# How a Nanobody Meets a Winged Patch of Loop and Helix

## The covered surface

The surface covered by this nanobody was mostly greasy, with a few charges along one edge. A loop supplied nonpolar side chains, and a neighbouring helix supplied more of them along with acidic and basic residues. The target was a predicted transcriptional regulator from Pasteurellaceae, possibly only one domain of it.

Target sequence: MTQPEHNKLQLFTAEELAKPPFSIASRSTIWRWVKVGAFPKPIKCGRFRKWLLYDIEQWLLEQRKQALQGE

Starting nanobody: QVQLQESGGGLVQAGGSLRLSCAASGSDDPPYFMGWYRQAPGKLRELVAAINVYGSPIYADSVKGRFTISRDNAKNTVYLQMNSLKAEDTAVYYCNAFEFSRGRLLDYWGQGTQVTVSS

The predicted pose of the binder on its target:
């Protein structure tokens, strides 16, 4: 019924963000970026910390936008 | 590394339609985002549409309802169907893909294809 797309509220771990299709950075680098405010903070899901797909994509697009403007 | 090849631009009358295509080569995995930016003379390059690896699109407000982006990951190709074209859509349209590698943004652009909308 629905289109073949992921729910924007889908949640991902740092390990998943480090691997394809995201390949953002190593798990340790992602956490370092969170610590210094360079990456979105995760939400708490029980004992785990995960990121909403929406937040990840907004961050990616902002990096793209900033690269265009910083030239 | 990644090469982007655009096609499908041209001259069209206002109200008409065009379909742009962009094939990516030189990458083992599909880029997370592929999309289209455009630049009119004297203006900054701006996002038109982007589509993630799962097929979920994002559109600039100025093209919502008129343009449709789609993606074929097996062919590493993105398409932009442009309907109800306006003179304001006249620009060079650039295919874009970007990804991260070891925490760095890697950014790829096509050569651009001219779209001209006559009144």

Nanobody residues are numbered sequentially along the chain. On the target, P21, F22 and I24 formed the loop side of the site, while E57, W59, L60, L61 and R64 formed the helical side. On the binder, Y32 and F33 in CDR1 met the helix, CDR2 leaned towards P21, and F98 and F100 in CDR3 packed among the greasy residues. D107 made a salt bridge with R64.

Everything below, structures and binding outcomes alike, was computed from predicted complexes, not measured. Whether any of these designs really binds is unknown. Each mutant was compared with the running best, the most favoured design up to that point.

## The tip of CDR2

The change Y54L replaced an aromatic side chain in CDR2 with a smaller, nonpolar one. It was flagged as a possible affinity loss by prediction, and the running best stayed as it was. Y54 had packed on the target's H6. The model did not place L54 reliably enough to read its contacts, but losing the aromatic ring may have weakened that packing.

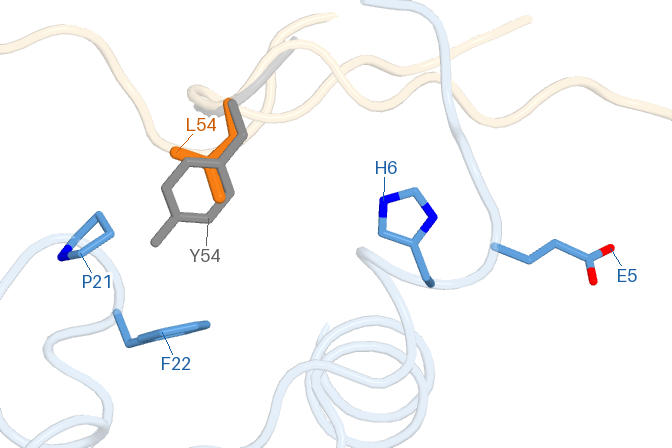
Close-up of Y54L with target residues E5, H6, P21 and F22; the old side chain is gray, the new one orange and the target blue. Throughout, dashed lines are the polar contacts of just the one model drawn; only those that persist from model to model count as bonds in the text.

## The CDR3 side chain at residue 100

The next mutant carried F100M, exchanging a rigid aromatic ring for a flexible, nonpolar chain. Within the binder, this change was predicted to increase affinity for the target, and it became the running best. F100 had packed on I24, W59, L60 and Q63; M100 kept the first three and gave up Q63. W109 of the binder also lost its packing on R64. Methionine evidently suited the greasy residues, but the contacts do not show why it was preferred.

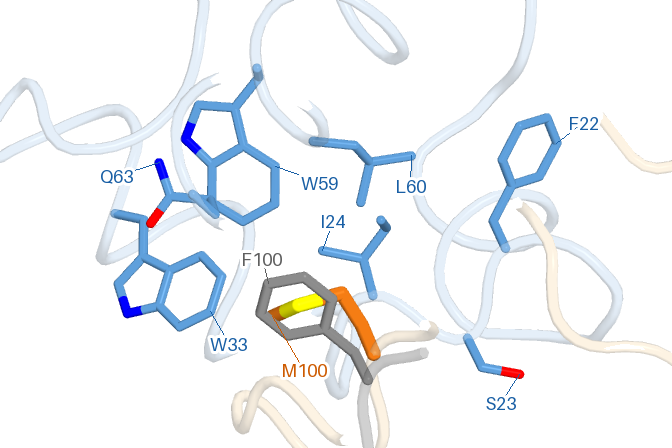
Close-up of F100M with target residues F22, S23, I24, W33, W59, L60 and Q63.

M100P then put a short, rigid ring at the same position. Its interface was predicted to be far worse than that of the running best, so M100 stayed. M100 had packed on I24, W59 and L60, whereas the pose of P100 was too uncertain to interpret. Proline probably could not fill the space that the longer methionine had occupied.

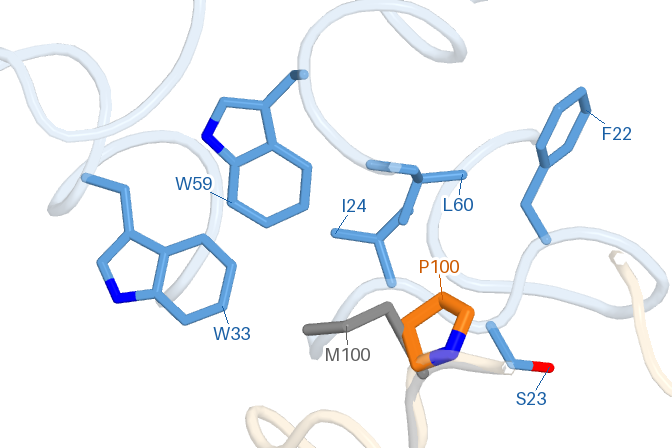
Close-up of M100P with target residues F22, S23, I24, W33, W59 and L60.

## CDR1 and CDR3 along the helix

One mutant combined Y32W, Y54S and F98W. Following these changes, predicted binding to the target was greatly reduced, and none was carried forward. Y32 had packed on P21, F22, E57 and L60 and hydrogen-bonded to E57. F98 had packed on L60 and R64, while Y54 by now made only light contact with P4, E5, P21 and F22. None of the new side chains had a dependable modelled position. The larger tryptophans may have fitted poorly, but the three effects cannot be separated.

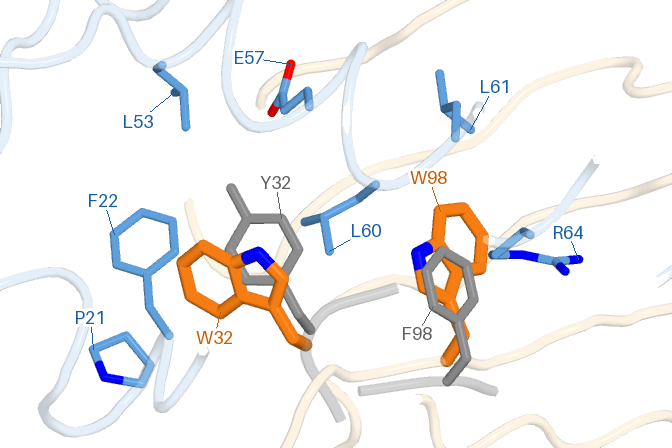
Close-up of Y32W and F98W with target residues P21, F22, L53, E57, L60, L61 and R64.

Another mutant joined N52Q, G103Y and L105E. With them, interaction with the target was predicted to be strongly disfavoured, and the running best was kept. N52 had hydrogen-bonded to E57, G103 had paired backbone to backbone with I24, and L105 had lightly touched Q63, R64 and A67. The replacements could not be located with confidence. A bulky tyrosine in place of glycine may have crowded the close backbone pairing, though any of the three changes could have contributed.

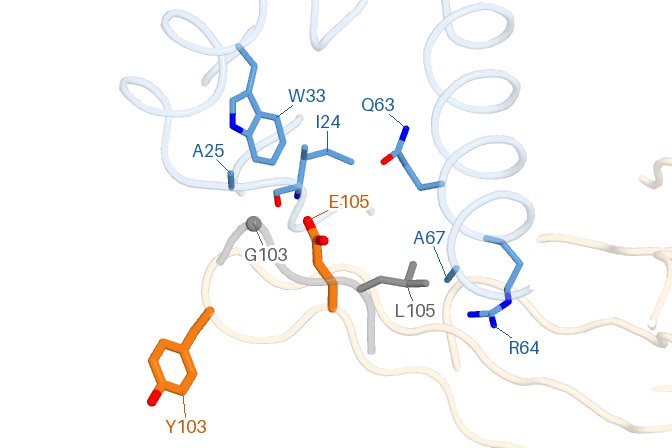
Close-up of G103Y and L105E, laid onto the earlier design's pose, with target residues I24, A25, W33, Q63, R64 and A67.

Y54F and D107E were tried together. The pair was flagged as a possible no-op for affinity by prediction, and neither was carried forward. F54 replaced Y54's light touches with packing on P21, F22 and L53. In CDR3, the salt bridge between D107 and R64 disappeared, leaving E107 in slight contact with R64 and L68. Elsewhere, D29 gained packing on P20 while Y32 lost P21. The added greasy contact may have offset the lost charge pairing.

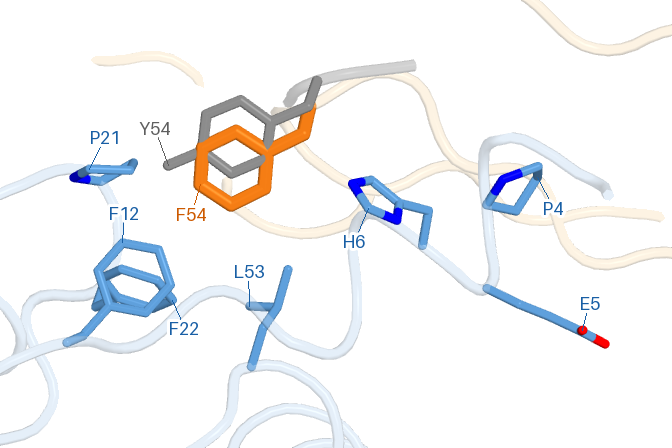
Close-up of Y54F with target residues P4, E5, H6, F12, P21, F22 and L53.

The following mutant held F98Y and G103N. Together, these changes were predicted to decrease affinity for the target by a large margin, so both original residues stayed. F98 had packed on L60 and R64, and G103 had made its backbone H-bond with I24. Neither new residue could be placed convincingly. The added bulk at residue 103 may have disturbed the tight approach there, but F98Y remained a possible cause too.

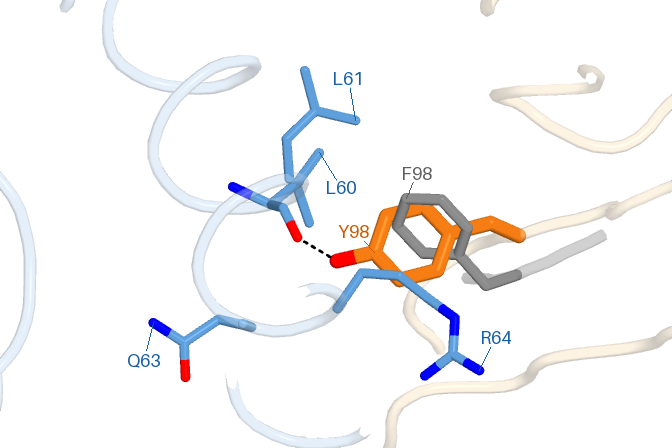
Close-up of F98Y with target residues L60, L61, Q63 and R64.

Y32W returned alongside F33L. This interface was predicted to be far worse than that of the running best, which did not change. Y32 had contributed packing on P21, F22, E57 and L60 plus an H-bond to E57; F33 had packed on E57, L60 and L61. No trustworthy contacts could be read for W32 or L33. Leucine's lack of an aromatic ring may have cost packing, but the pair gives no separate verdict on either change.

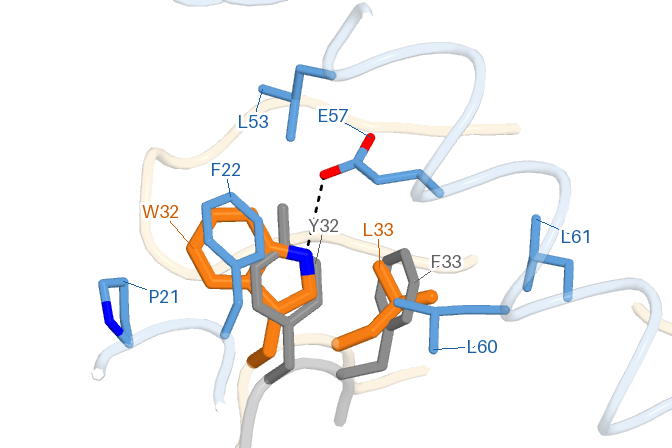
Close-up of Y32W and F33L with target residues P21, F22, L53, E57, L60 and L61.

## Residue 33 and its surroundings

A mutant with F33Y, Y54F and E99G came next. Following these changes, predicted binding to the target was greatly enhanced, and all three entered the running best. Y33 packed only on L61, where F33 had also met E57 and L60. F54 packed on P21, F22 and L53 in place of Y54's light touches. E99 had made no steady contact, and G99 merely brushed L60. D29 gained packing on P20, and R102 gained a backbone-to-backbone H-bond with S23. Against that, Y32 lost P21, while Y37 and W109 lost L68. Nonpolar F54 may have helped on the greasy loop, but the credit belongs to the set.

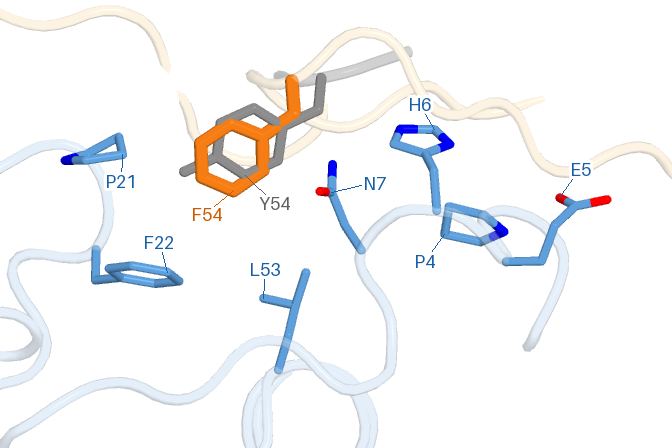
Close-up of Y54F with target residues P4, E5, H6, N7, P21, F22 and L53.

Y33E tested a negative charge in CDR1. Under this change, interaction with the target was predicted to be disfavoured, and Y33 was retained. Y33 had packed on L61; E33 made no steady contact, and Y37 lost its packing on R64. A charged side chain was probably a poor match for greasy L61.

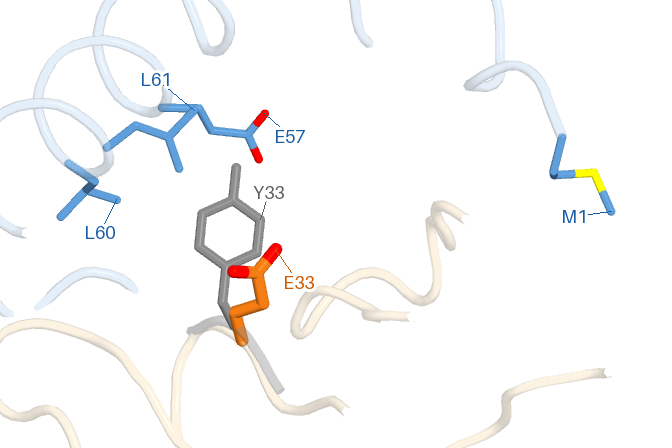
Close-up of Y33E with target residues M1, E57, L60 and L61.

Y32K and M100V were then combined. The mutant was flagged as a possible large affinity loss by prediction, leaving the running best untouched. Y32 had packed on F22, E57 and L60 and hydrogen-bonded to E57. M100 had packed on I24, W33, W59 and L60. The modelled positions of K32 and V100 were too doubtful to compare. Valine's shorter side chain may have filled less of the greasy site, although the lysine could equally have mattered.

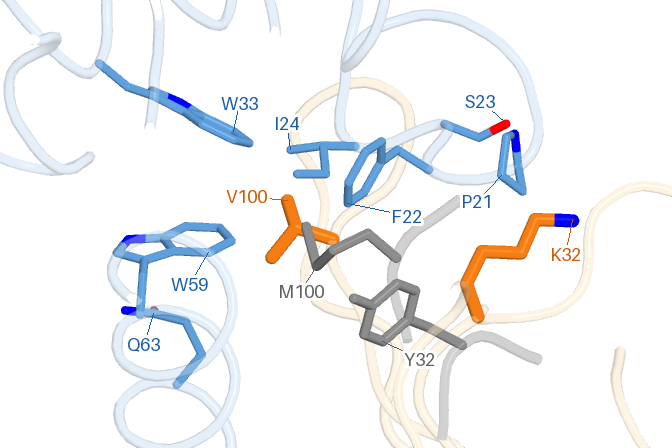
Close-up of M100V and Y32K with target residues P21, F22, S23, I24, W33, W59 and Q63.

G99E and M100F brought back two starting residues. In this setting they were predicted to decrease affinity for the target greatly, so G99 and M100 remained. F100 recovered Q63 and kept I24, W59 and L60, but lost W33. E99 had no steady contact in place of G99's slight touch on L60. Y37 gained L68 but lost both its H-bond to and packing on R64; I58 gained L61, and D29 lost P20. These mixed contacts do not explain so large a drop.

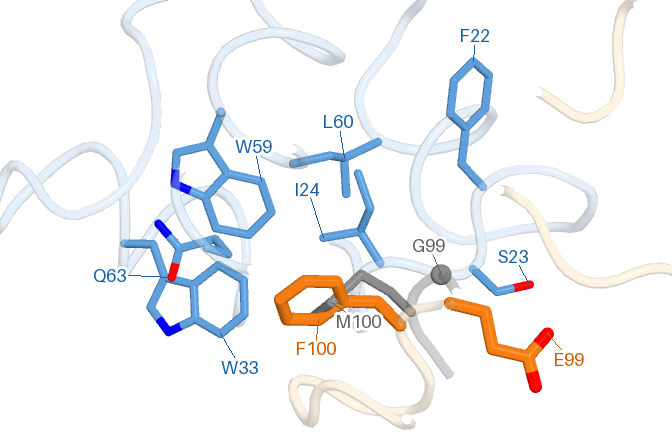
Close-up of M100F and G99E with target residues F22, S23, I24, W33, W59, L60 and Q63.

## CDR2 and the R64 side of CDR3

The next mutant carried F54V, S56A and N96Y. Its interface was predicted to be far worse than that of the running best, and no change was kept. F54 had packed on P21, F22 and L53, S56 on P4, and N96 had hydrogen-bonded to R64. All three replacements lacked a clear position in the model. Valine is smaller than phenylalanine and may have covered less of the greasy loop, but the losses cannot be apportioned.

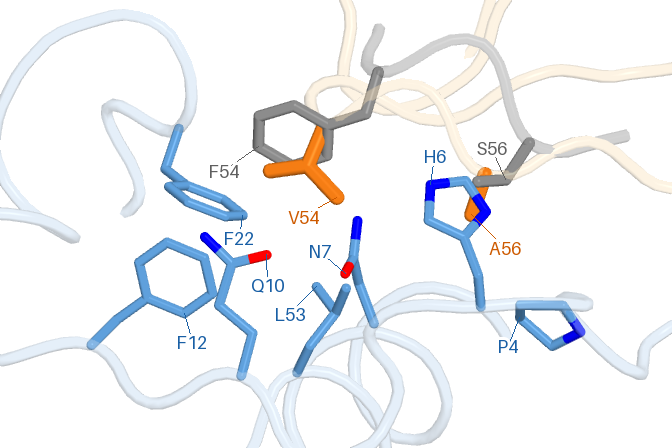
Close-up of F54V and S56A with target residues P4, H6, N7, Q10, F12, F22 and L53.

F98D, made alone, set an acid near R64. Following this change, predicted binding to the target was greatly reduced, and F98 stayed. F98 had packed on L61 and R64. D98 kept packing on R64 and added a salt bridge with it, but lost L61. L105 also lost Q63, and D107 lost its packing on R64. The new charge pairing apparently did not repay the loss of greasy contact.

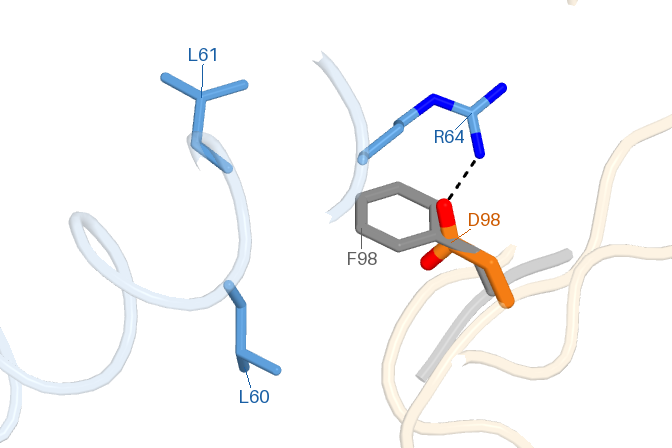
Close-up of F98D with target residues L60, L61 and R64.

Another mutant combined F54A, P57D and L105P. With these changes, interaction with the target was predicted to be strongly disfavoured, and the running best stood. A54 lost F54's packing on P21, F22 and L53, and P105 lost L105's packing on Q63. At residue 57, a slight touch on Q3 became one on T2. Y32 gained P21 and F98 gained Q63, while D107 lost its packing on R64. The small alanine probably left the greasy loop less covered, though the other changes may have contributed.

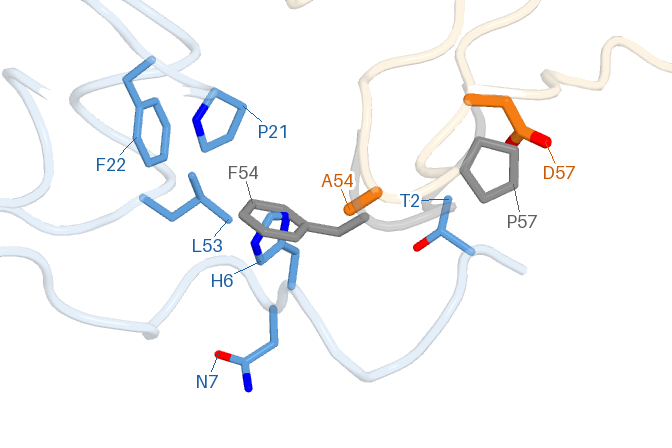
Close-up of F54A and P57D with target residues T2, H6, N7, P21, F22 and L53.

F54E, N96F and F98E were tried as a group. They were flagged as a possible large affinity loss by prediction, and all were left behind. F54 had packed on P21, F22 and L53, F98 on L61 and R64, and N96 had hydrogen-bonded to R64. The mutant's contacts could not be resolved. Placing charges where nonpolar rings had met greasy residues was probably unfavourable, but the share of each change is unknown.

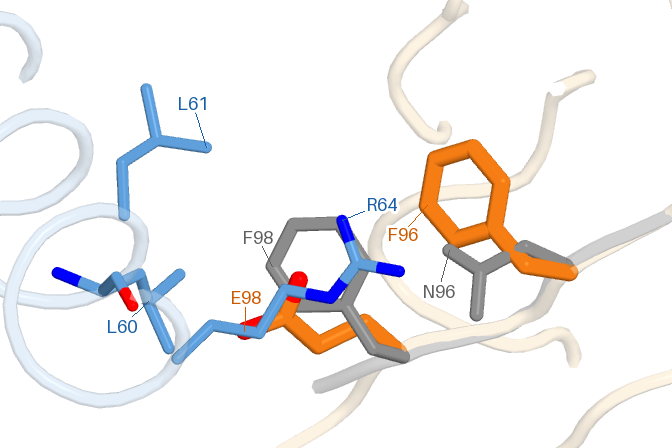
Close-up of F98E and N96F, laid onto the earlier design's pose, with target residues L60, L61 and R64.

S101G removed a small polar side chain from CDR3. On its own, this change was predicted not to alter affinity for the target appreciably, and S101 stayed. Both residues only brushed S23. R102 lost its backbone-to-backbone H-bond with S23, and D107 lost packing on R64. The slight contact at residue 101 may explain why its side chain mattered little.

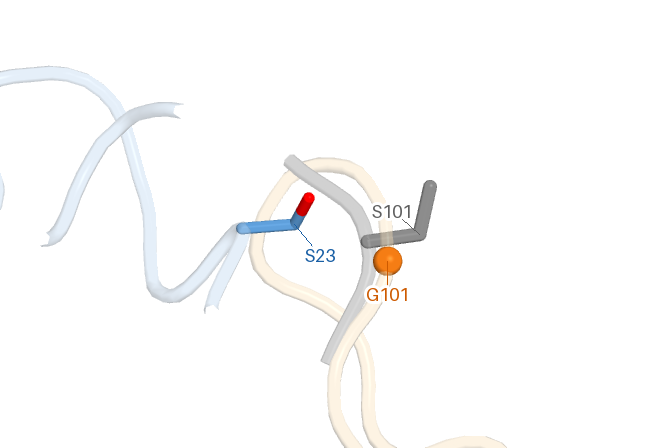
Close-up of S101G with target residue S23.

V53A and D107E were paired in another mutant. Its interface was predicted to be better than that of the running best, and both changes were carried forward. A53 kept V53's packing on P21, and E107 kept D107's packing on and salt bridge with R64. Y32 gained P21 and F54 gained F12. Y33 lost L61, Y37 lost its packing on R64, and R102 lost its backbone H-bond with S23. The extra greasy contacts may have helped, but neither change can claim the gain alone.

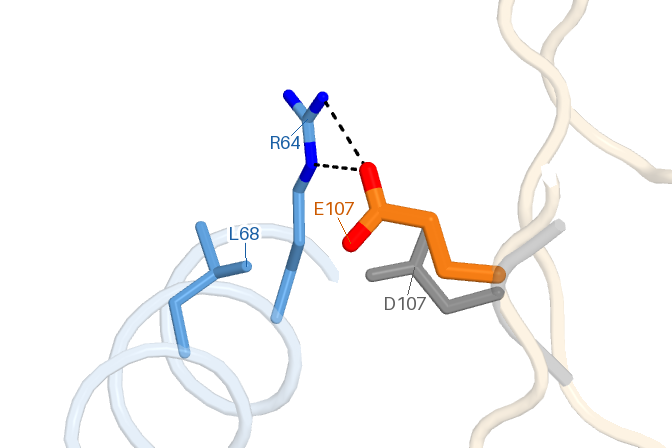
Close-up of D107E with target residues R64 and L68.

## The assembled interface

That last mutant was the overall best. It combined F33Y, V53A, Y54F, E99G, F100M and D107E, and was predicted to bind far better than the starting design. The model placed its interface with confidence.

Final nanobody: QVQLQESGGGLVQAGGSLRLSCAASGSDDPPYYMGWYRQAPGKLRELVAAINAFGSPIYADSVKGRFTISRDNAKNTVYLQMNSLKAEDTAVYYCNAFGMSRGRLLEYWGQGTQVTVSS

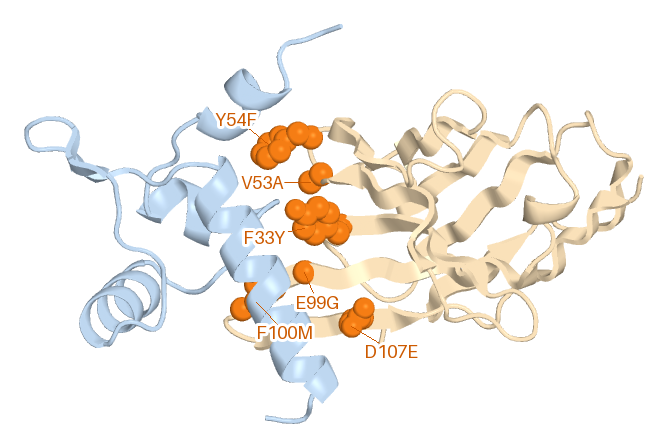
The whole final complex, with the target pale blue, the binder pale orange and the side chains that differ from the start shown as orange spheres.

## What this target wants from a binder

The predictions favor nonpolar side chains against the target's greasy loop and helix. At residue 54, phenylalanine packed on F12, P21, F22 and L53 in the final model. Leucine did worse than tyrosine there, and mutants with serine, valine, alanine or glutamate also fell behind, though those came with other changes. At residue 100, methionine beat phenylalanine in the starting setting and proline failed alone; valine was tested only in company.

F98 is worth keeping: aspartate lost heavily despite its salt bridge with R64, and mutants with tryptophan, tyrosine or glutamate fared badly too. Y32 offers both packing and an H-bond to E57, and no mutant replacing it did well. Y33 is favored over glutamate, but its advantage over phenylalanine was never isolated.

Near R64, an acid at residue 107 is a sensible choice. Aspartate and glutamate both formed the salt bridge, although glutamate lost it in one setting. N96 is a reasonable partner for R64, and G103 for the backbone of I24, but the evidence for both comes from combined changes. The safest reading is to avoid putting charge in place of greasy packing, to avoid bulk at residue 103, and to test paired changes separately before crediting either.